Changes to an antibody Fv against an AraC-type domain

The target was an AraC-type arabinose-binding/dimerisation domain-containing protein.

Target sequence: MPIPIIRLYTGDDGESHFEQTTIETEPHGDVVIMSGLQDCHEVQFAETASGGGYDWHNAPRRQYVITLTGTLEFTNRTGDTQLIRPGDILLAEDTTGGGHKWKLVDDQPWRRCYVHLESD

Starting Fv, numbered sequentially along each chain: VH: QVQLQQSGPRLVRPSQTLSLTCAISGDFNTKLRIYLSWIRQSPSRGLEWLGRTSLNSRSHDDYAVSVKSRITVNPDTSRNQFTLQLNSVTPEDTALYYCARADEPWVEMPYYFEYWGQGTLVTVSS VL: QSALTQPASVSGSPGQSITISCTGTSSASEYLRPGSWYQQHPDKAPKVLLYESNKRLSGVSSRFSGSKSGNTASLTISGLQAEDQADYHCSSFAGSNTNVFGGGTKLTVL

All structures and effects on binding were computed predictions, not measurements.

1. The first candidate made VH S54Y+S59W+V107P+M109G in the starting Fv, the initial reference. S59 had rested against target H41 and V107 against target Q44 and Y114; M109 had grazed target Y54, and S54 had no stable contact. In this variant, the predicted interaction was greatly weakened. No reliable pose emerged, so contacts could not explain the loss.

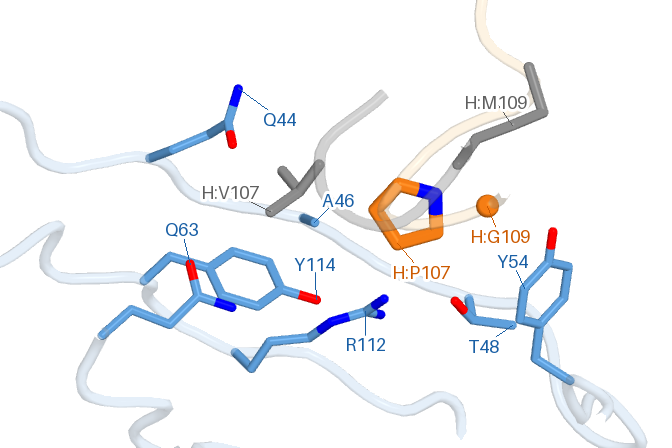
VH V107P+M109G near target Q44, Y54 and Y114, with old side chains gray, new ones orange and target residues blue. Here and below, any dashes link polar atoms that lie close in one sampled model; the text goes by what most predictions agree on, which may be fewer bonds.

2. Next came VH S59W + VL Y31R+G35V+G95N. S59 had touched target H41, Y31 target R77 and G98, and G95, faintly, target T95 and T96; G35 had no steady partner. The variant was judged likely to bind far less avidly than the reference. Its pose was uncertain. VH S59W, shared with candidate 1, was a suspect but was never tested alone.

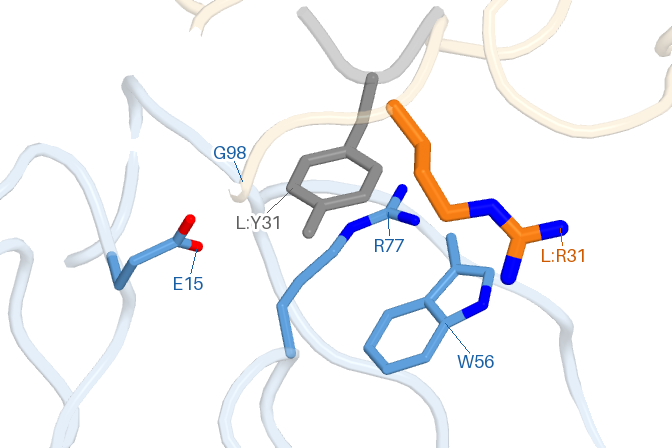
VL Y31R laid onto the reference pose, near target E15, R77 and G98.

3. VL R33M replaced an arginine that had lain against target N58 and hydrogen-bonded to it. Predicted target engagement improved, and this became the reference. M33 settled against target W56 and H57. Elsewhere, VH R58 reached target H41, VH M109 met target Y54, and VL S96 formed a backbone hydrogen bond with target T95. A flexible, uncharged side chain probably suited these aromatic rings and avoided repulsion from nearby target R77.

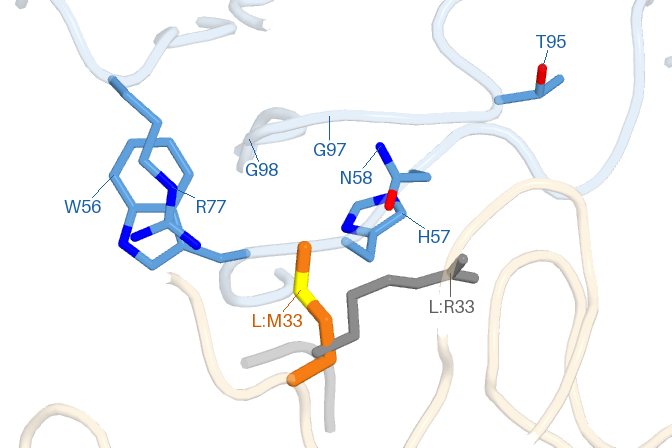
VL R33M beside target W56, H57, N58 and R77.

4. VH E108V + VL M33F changed a glutamate hydrogen-bonded to target H57, W102 and Y114, and the methionine on target W56 and H57. Predicted affinity worsened, and the reference stood. V108 contacted target H57, P60 and Y114, while F33 kept methionine's partners and added target G98. Valine's side chain cannot hydrogen-bond, which may have outweighed the added packing, although neither change was isolated.

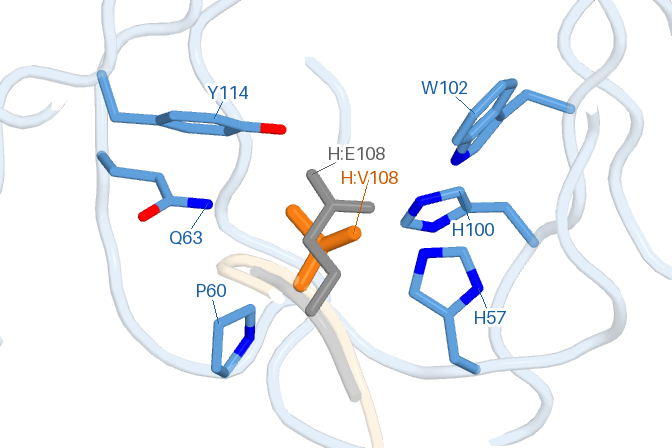
VH E108V among target H57, P60, W102 and Y114.

5. VH N56S shortened a residue that had only brushed target E42. There was reason to expect weaker binding, and the change was dropped. S56 still brushed E42, but VH S57 lost its hydrogen bond to that residue, and VH E108 lost its bond to target W102 and its packing against target Y114. Despite a new salt bridge between VL K68 and target D55, the net cost suggested that asparagine had helped position CDR-H2.

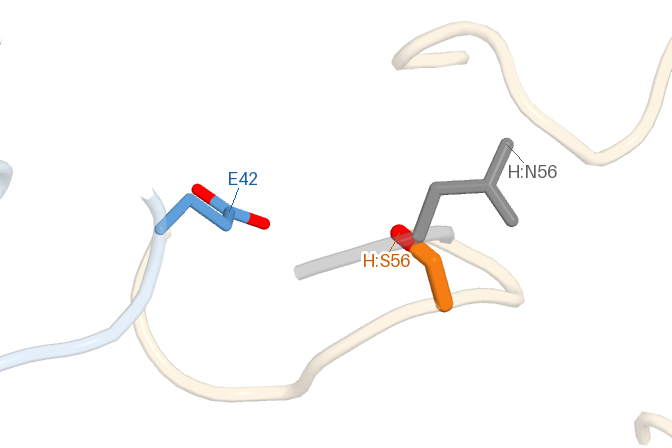
VH N56S beside target E42.

6. This candidate combined VH W106H+E108D+Y112F + VL S96A. E108 had hydrogen-bonded to target H57, W102 and Y114, and S96 to target T95 through the backbone; neither aromatic residue had a stable contact. The variant was predicted to perform better than the reference and replaced it. D108 formed a salt bridge with target R112 and kept the Y114 bond. A96 kept its backbone bond and touched target P60, H106 grazed target T48 and R112, and F112 remained unengaged. The shorter acid may have fitted this polar site better, but the credit could not be divided.

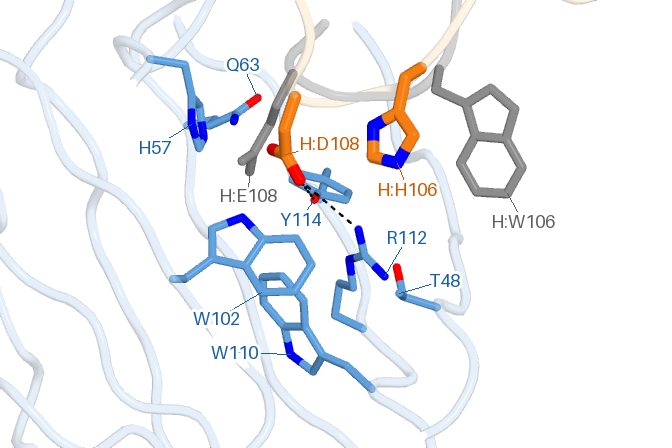
VH E108D+W106H near target T48, W102, R112 and Y114.

7. VH Y35F + VL Y31L replaced two tyrosines. Y35 had hydrogen-bonded to target R61; Y31 had bonded to target E15 and lain against target E15, R77 and G98. The modelled interaction was weakened, and the reference stayed. Neither new residue held a contact, suggesting that one or both sites needed a polar tip with enough reach.

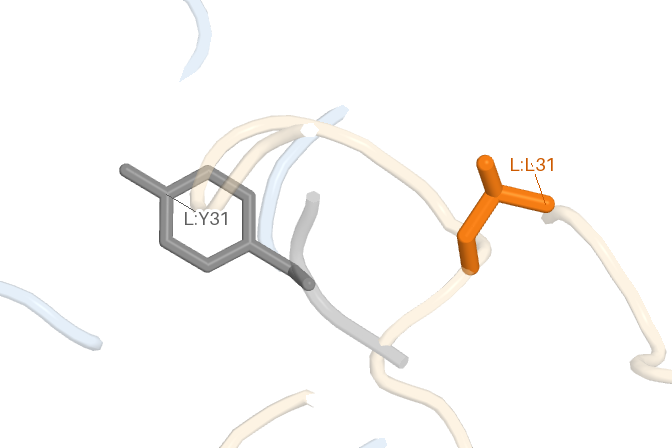
VL Y31L, with the reference laid onto the new pose and no target residue close enough to draw.

8. The changes were VH S57R+S59N+D108E + VL Y31K. On the target, S57 had bonded to E42, S59 had skimmed H41, E42 and R61, D108 had held R112 and Y114, and Y31 had met E15, R77 and G98. The variant was expected to bind far less avidly and was discarded. R57 formed a salt bridge with target E42, N59 bonded to target H41, and E108 kept aspartate's partners, but K31 moved to target G14 and T96. The pose shifted, and VH Y35 and R58 lost contacts, which perhaps cost more than the new pairings supplied.

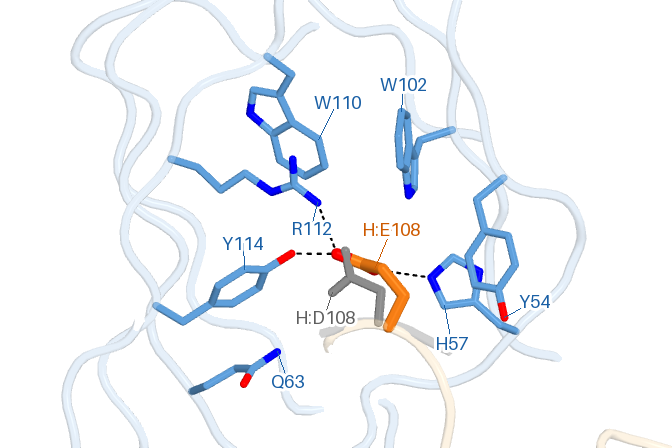
VH D108E near target Y54, R112 and Y114.

9. VH V107Y + VL Y31F+G95T+N97D followed. V107 had nestled against target Q44, A46 and Y114, and Y31 against target E15, R77 and G98. G95 had lightly touched target N58, T95 and T96, and N97 target P60. Computed engagement fell sharply, leaving the reference unchanged. Without a dependable pose, crowding by the larger VH Y107 remained only a guess.

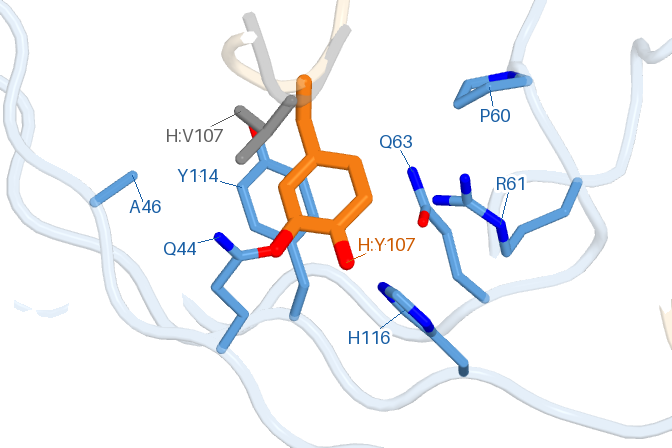
VH V107Y near target Q44, A46 and Y114.

10. VH P105Y + VL Y31R changed a proline with no steady partner and the tyrosine contacting target E15, R77 and G98. Predicted affinity improved, and both changes were carried forward. R31 formed a salt bridge with target E15 and lay against target R77 despite their like charges. Y105 only grazed target Y54, while VH H106 packed against it, and VH E104 traded its salt bridge with target R61 for a hydrogen bond to target Q44. Either the new charge pair or the CDR-H3 adjustment could have helped.

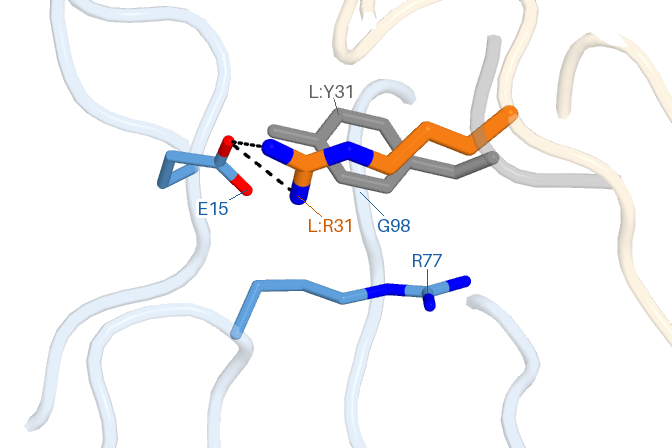
VL Y31R beside target E15, R77 and G98.

11. This candidate carried VH R33N+S57K+D108W+M109L. On the target, R33 had bonded to E42 and H116, S57 to E42, and D108 to R112 and Y114, while M109 had skimmed Y54 and H57. There was reason to expect much weaker binding, so nothing was kept. N33 and K57 did not engage target E42. W108 retained a bond to target Y114 but lost the salt bridge, and both it and L109 packed against target Y54. Hydrophobic contact apparently could not replace the lost polar pairings.

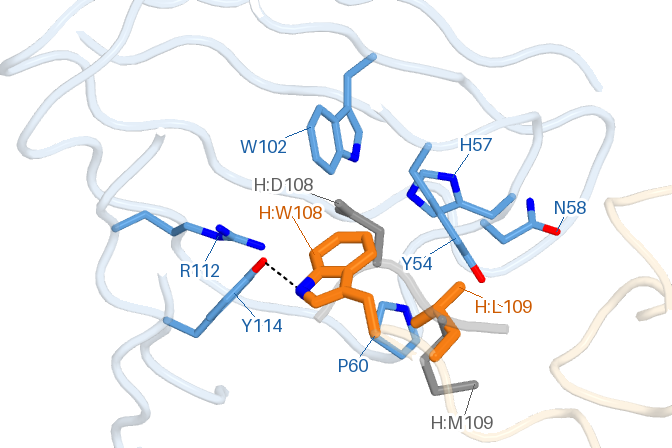
VH D108W+M109L near target Y54, R112 and Y114, with the reference laid onto the new pose.

12. VL M33Q replaced the methionine lying against target W56 and H57. The variant was predicted to perform on par with the reference, which was retained. Q33 kept the H57 contact and hydrogen-bonded to target N58. Glutamine, similarly long and uncharged, seemed to offset lost packing with a polar contact.

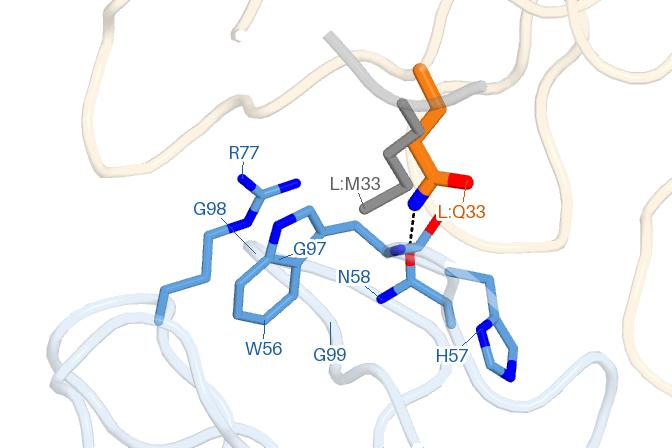
VL M33Q beside target W56, H57 and N58.

13. Next was VH L32K + VL R31S+M33T+N97Q. On the target, L32 had brushed Q44, R31 had met E15 and R77, M33 had covered W56 and H57, and N97 had bonded to the P60 backbone. The predicted interaction was weakened, and the candidate was set aside. S31 bonded to target R77 but left E15, Q97 grazed target T95, and K32 and T33 held no contact. The shorter side chains at VL 31 and 33 probably could not reach their former partners.

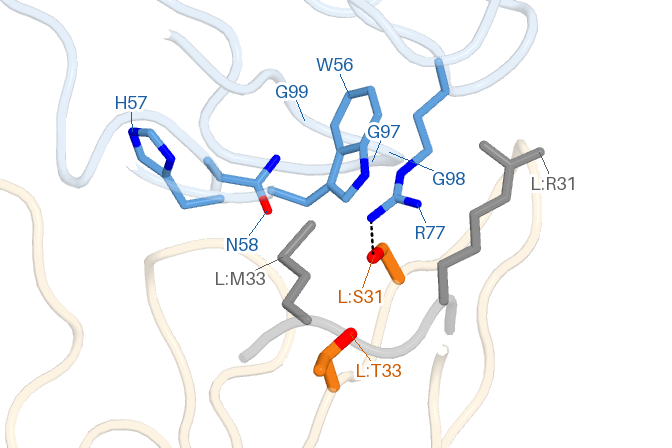
VL R31S+M33T near target W56, H57, R77 and G98.

14. VH V107W + VL M33N changed the valine against target Q44, A46 and Y114 and the methionine against target W56 and H57. The variant was expected to bind far less avidly, and the reference held. W107 kept only target Y114, N33 bonded to target R77 instead of the rings, and VH D108 lost its salt bridge. Tryptophan may have been too bulky for its site, and asparagine too short.

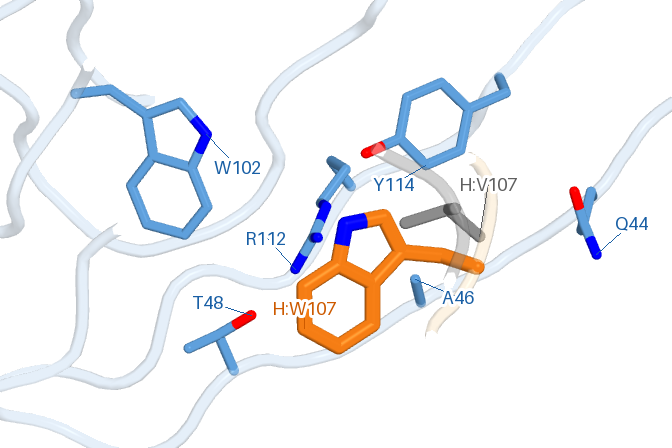
VH V107W near target Q44, A46, R112 and Y114.

15. The changes were VH R58A+S59I + VL R31K+A96V. On the target, R58 had held H41 and E42, S59 had skimmed H41 and R61, R31 had met E15 and R77, and A96 had touched P60 and T95. Predicted engagement was greatly reduced, and none was adopted. I59 touched target H41 and V96 kept target T95, but A58 lost its contacts and K31 made no salt bridge. Losing either arginine plausibly mattered, and positive charge alone seemed insufficient at VL 31.

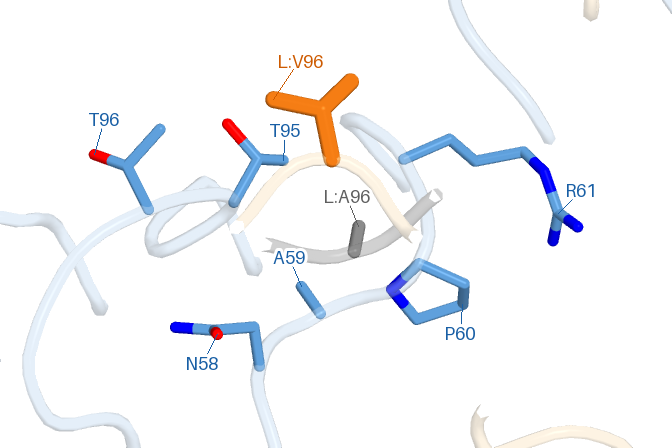
VL A96V near target P60, T95 and T96.

16. This candidate combined VH V107P+M109G + VL P34L+G95N. V107 had contacted target Q44, A46 and Y114, and P34 target D55. M109 had only grazed target Y54 and H57, and G95 target N58, T95 and T96. Predicted affinity improved, making this the reference. P107 kept target A46 and Y114, and G109 brushed target P60. L34 lay against target Y54 and D55, with a backbone bond to target W56; N95 touched target T96 and bonded to the G97 backbone. These VL gains may have outweighed losses that included the VH D108 salt bridge. The VH pair had also appeared in candidate 1, so its outcome evidently depended on the surrounding sequence.

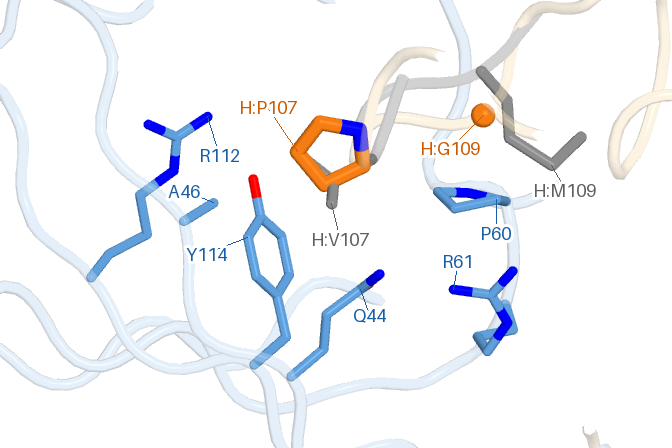
VH V107P+M109G near target A46, P60 and Y114.

Candidate 16 was the best overall, with a confidently modelled interface and far better predicted binding than the start. It carried VH P105Y+W106H+V107P+E108D+M109G+Y112F and VL Y31R+R33M+P34L+G95N+S96A.

Final sequence: VH: QVQLQQSGPRLVRPSQTLSLTCAISGDFNTKLRIYLSWIRQSPSRGLEWLGRTSLNSRSHDDYAVSVKSRITVNPDTSRNQFTLQLNSVTPEDTALYYCARADEYHPDGPYFFEYWGQGTLVTVSS VL: QSALTQPASVSGSPGQSITISCTGTSSASERLMLGSWYQQHPDKAPKVLLYESNKRLSGVSSRFSGSKSGNTASLTISGLQAEDQADYHCSSFANANTNVFGGGTKLTVL

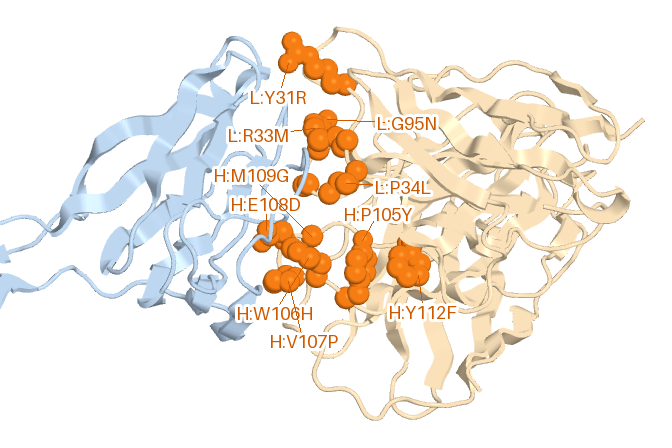
The whole final complex, with the target pale blue, the binder pale orange and side chains that differ from the start as orange spheres.

The predictions favored an interface carried largely by CDR-H3 and CDR-L1. In VH, that meant compact valine or proline at 107 against target A46 and Y114, an acid at 108 hydrogen-bonding to target W102 and Y114, and arginines at 33 and 58 around target H41 and E42. In VL, they favored arginine at 31 for target E15, and methionine or glutamine at 33 beside target H57. Leucine at VL 34, asparagine at 95 and alanine at 96 combined packing with hydrogen bonds to the backbone of target loops.

The predictions disfavored serine at VH 56, and candidates with large aromatics at VH 59 or 107, hydrophobic residues at VH 108, lysine at VL 31, or short side chains at VL 31 or 33. Only VL 33 and VH 56 were changed alone, so the other preferences remained inferences from combined changes.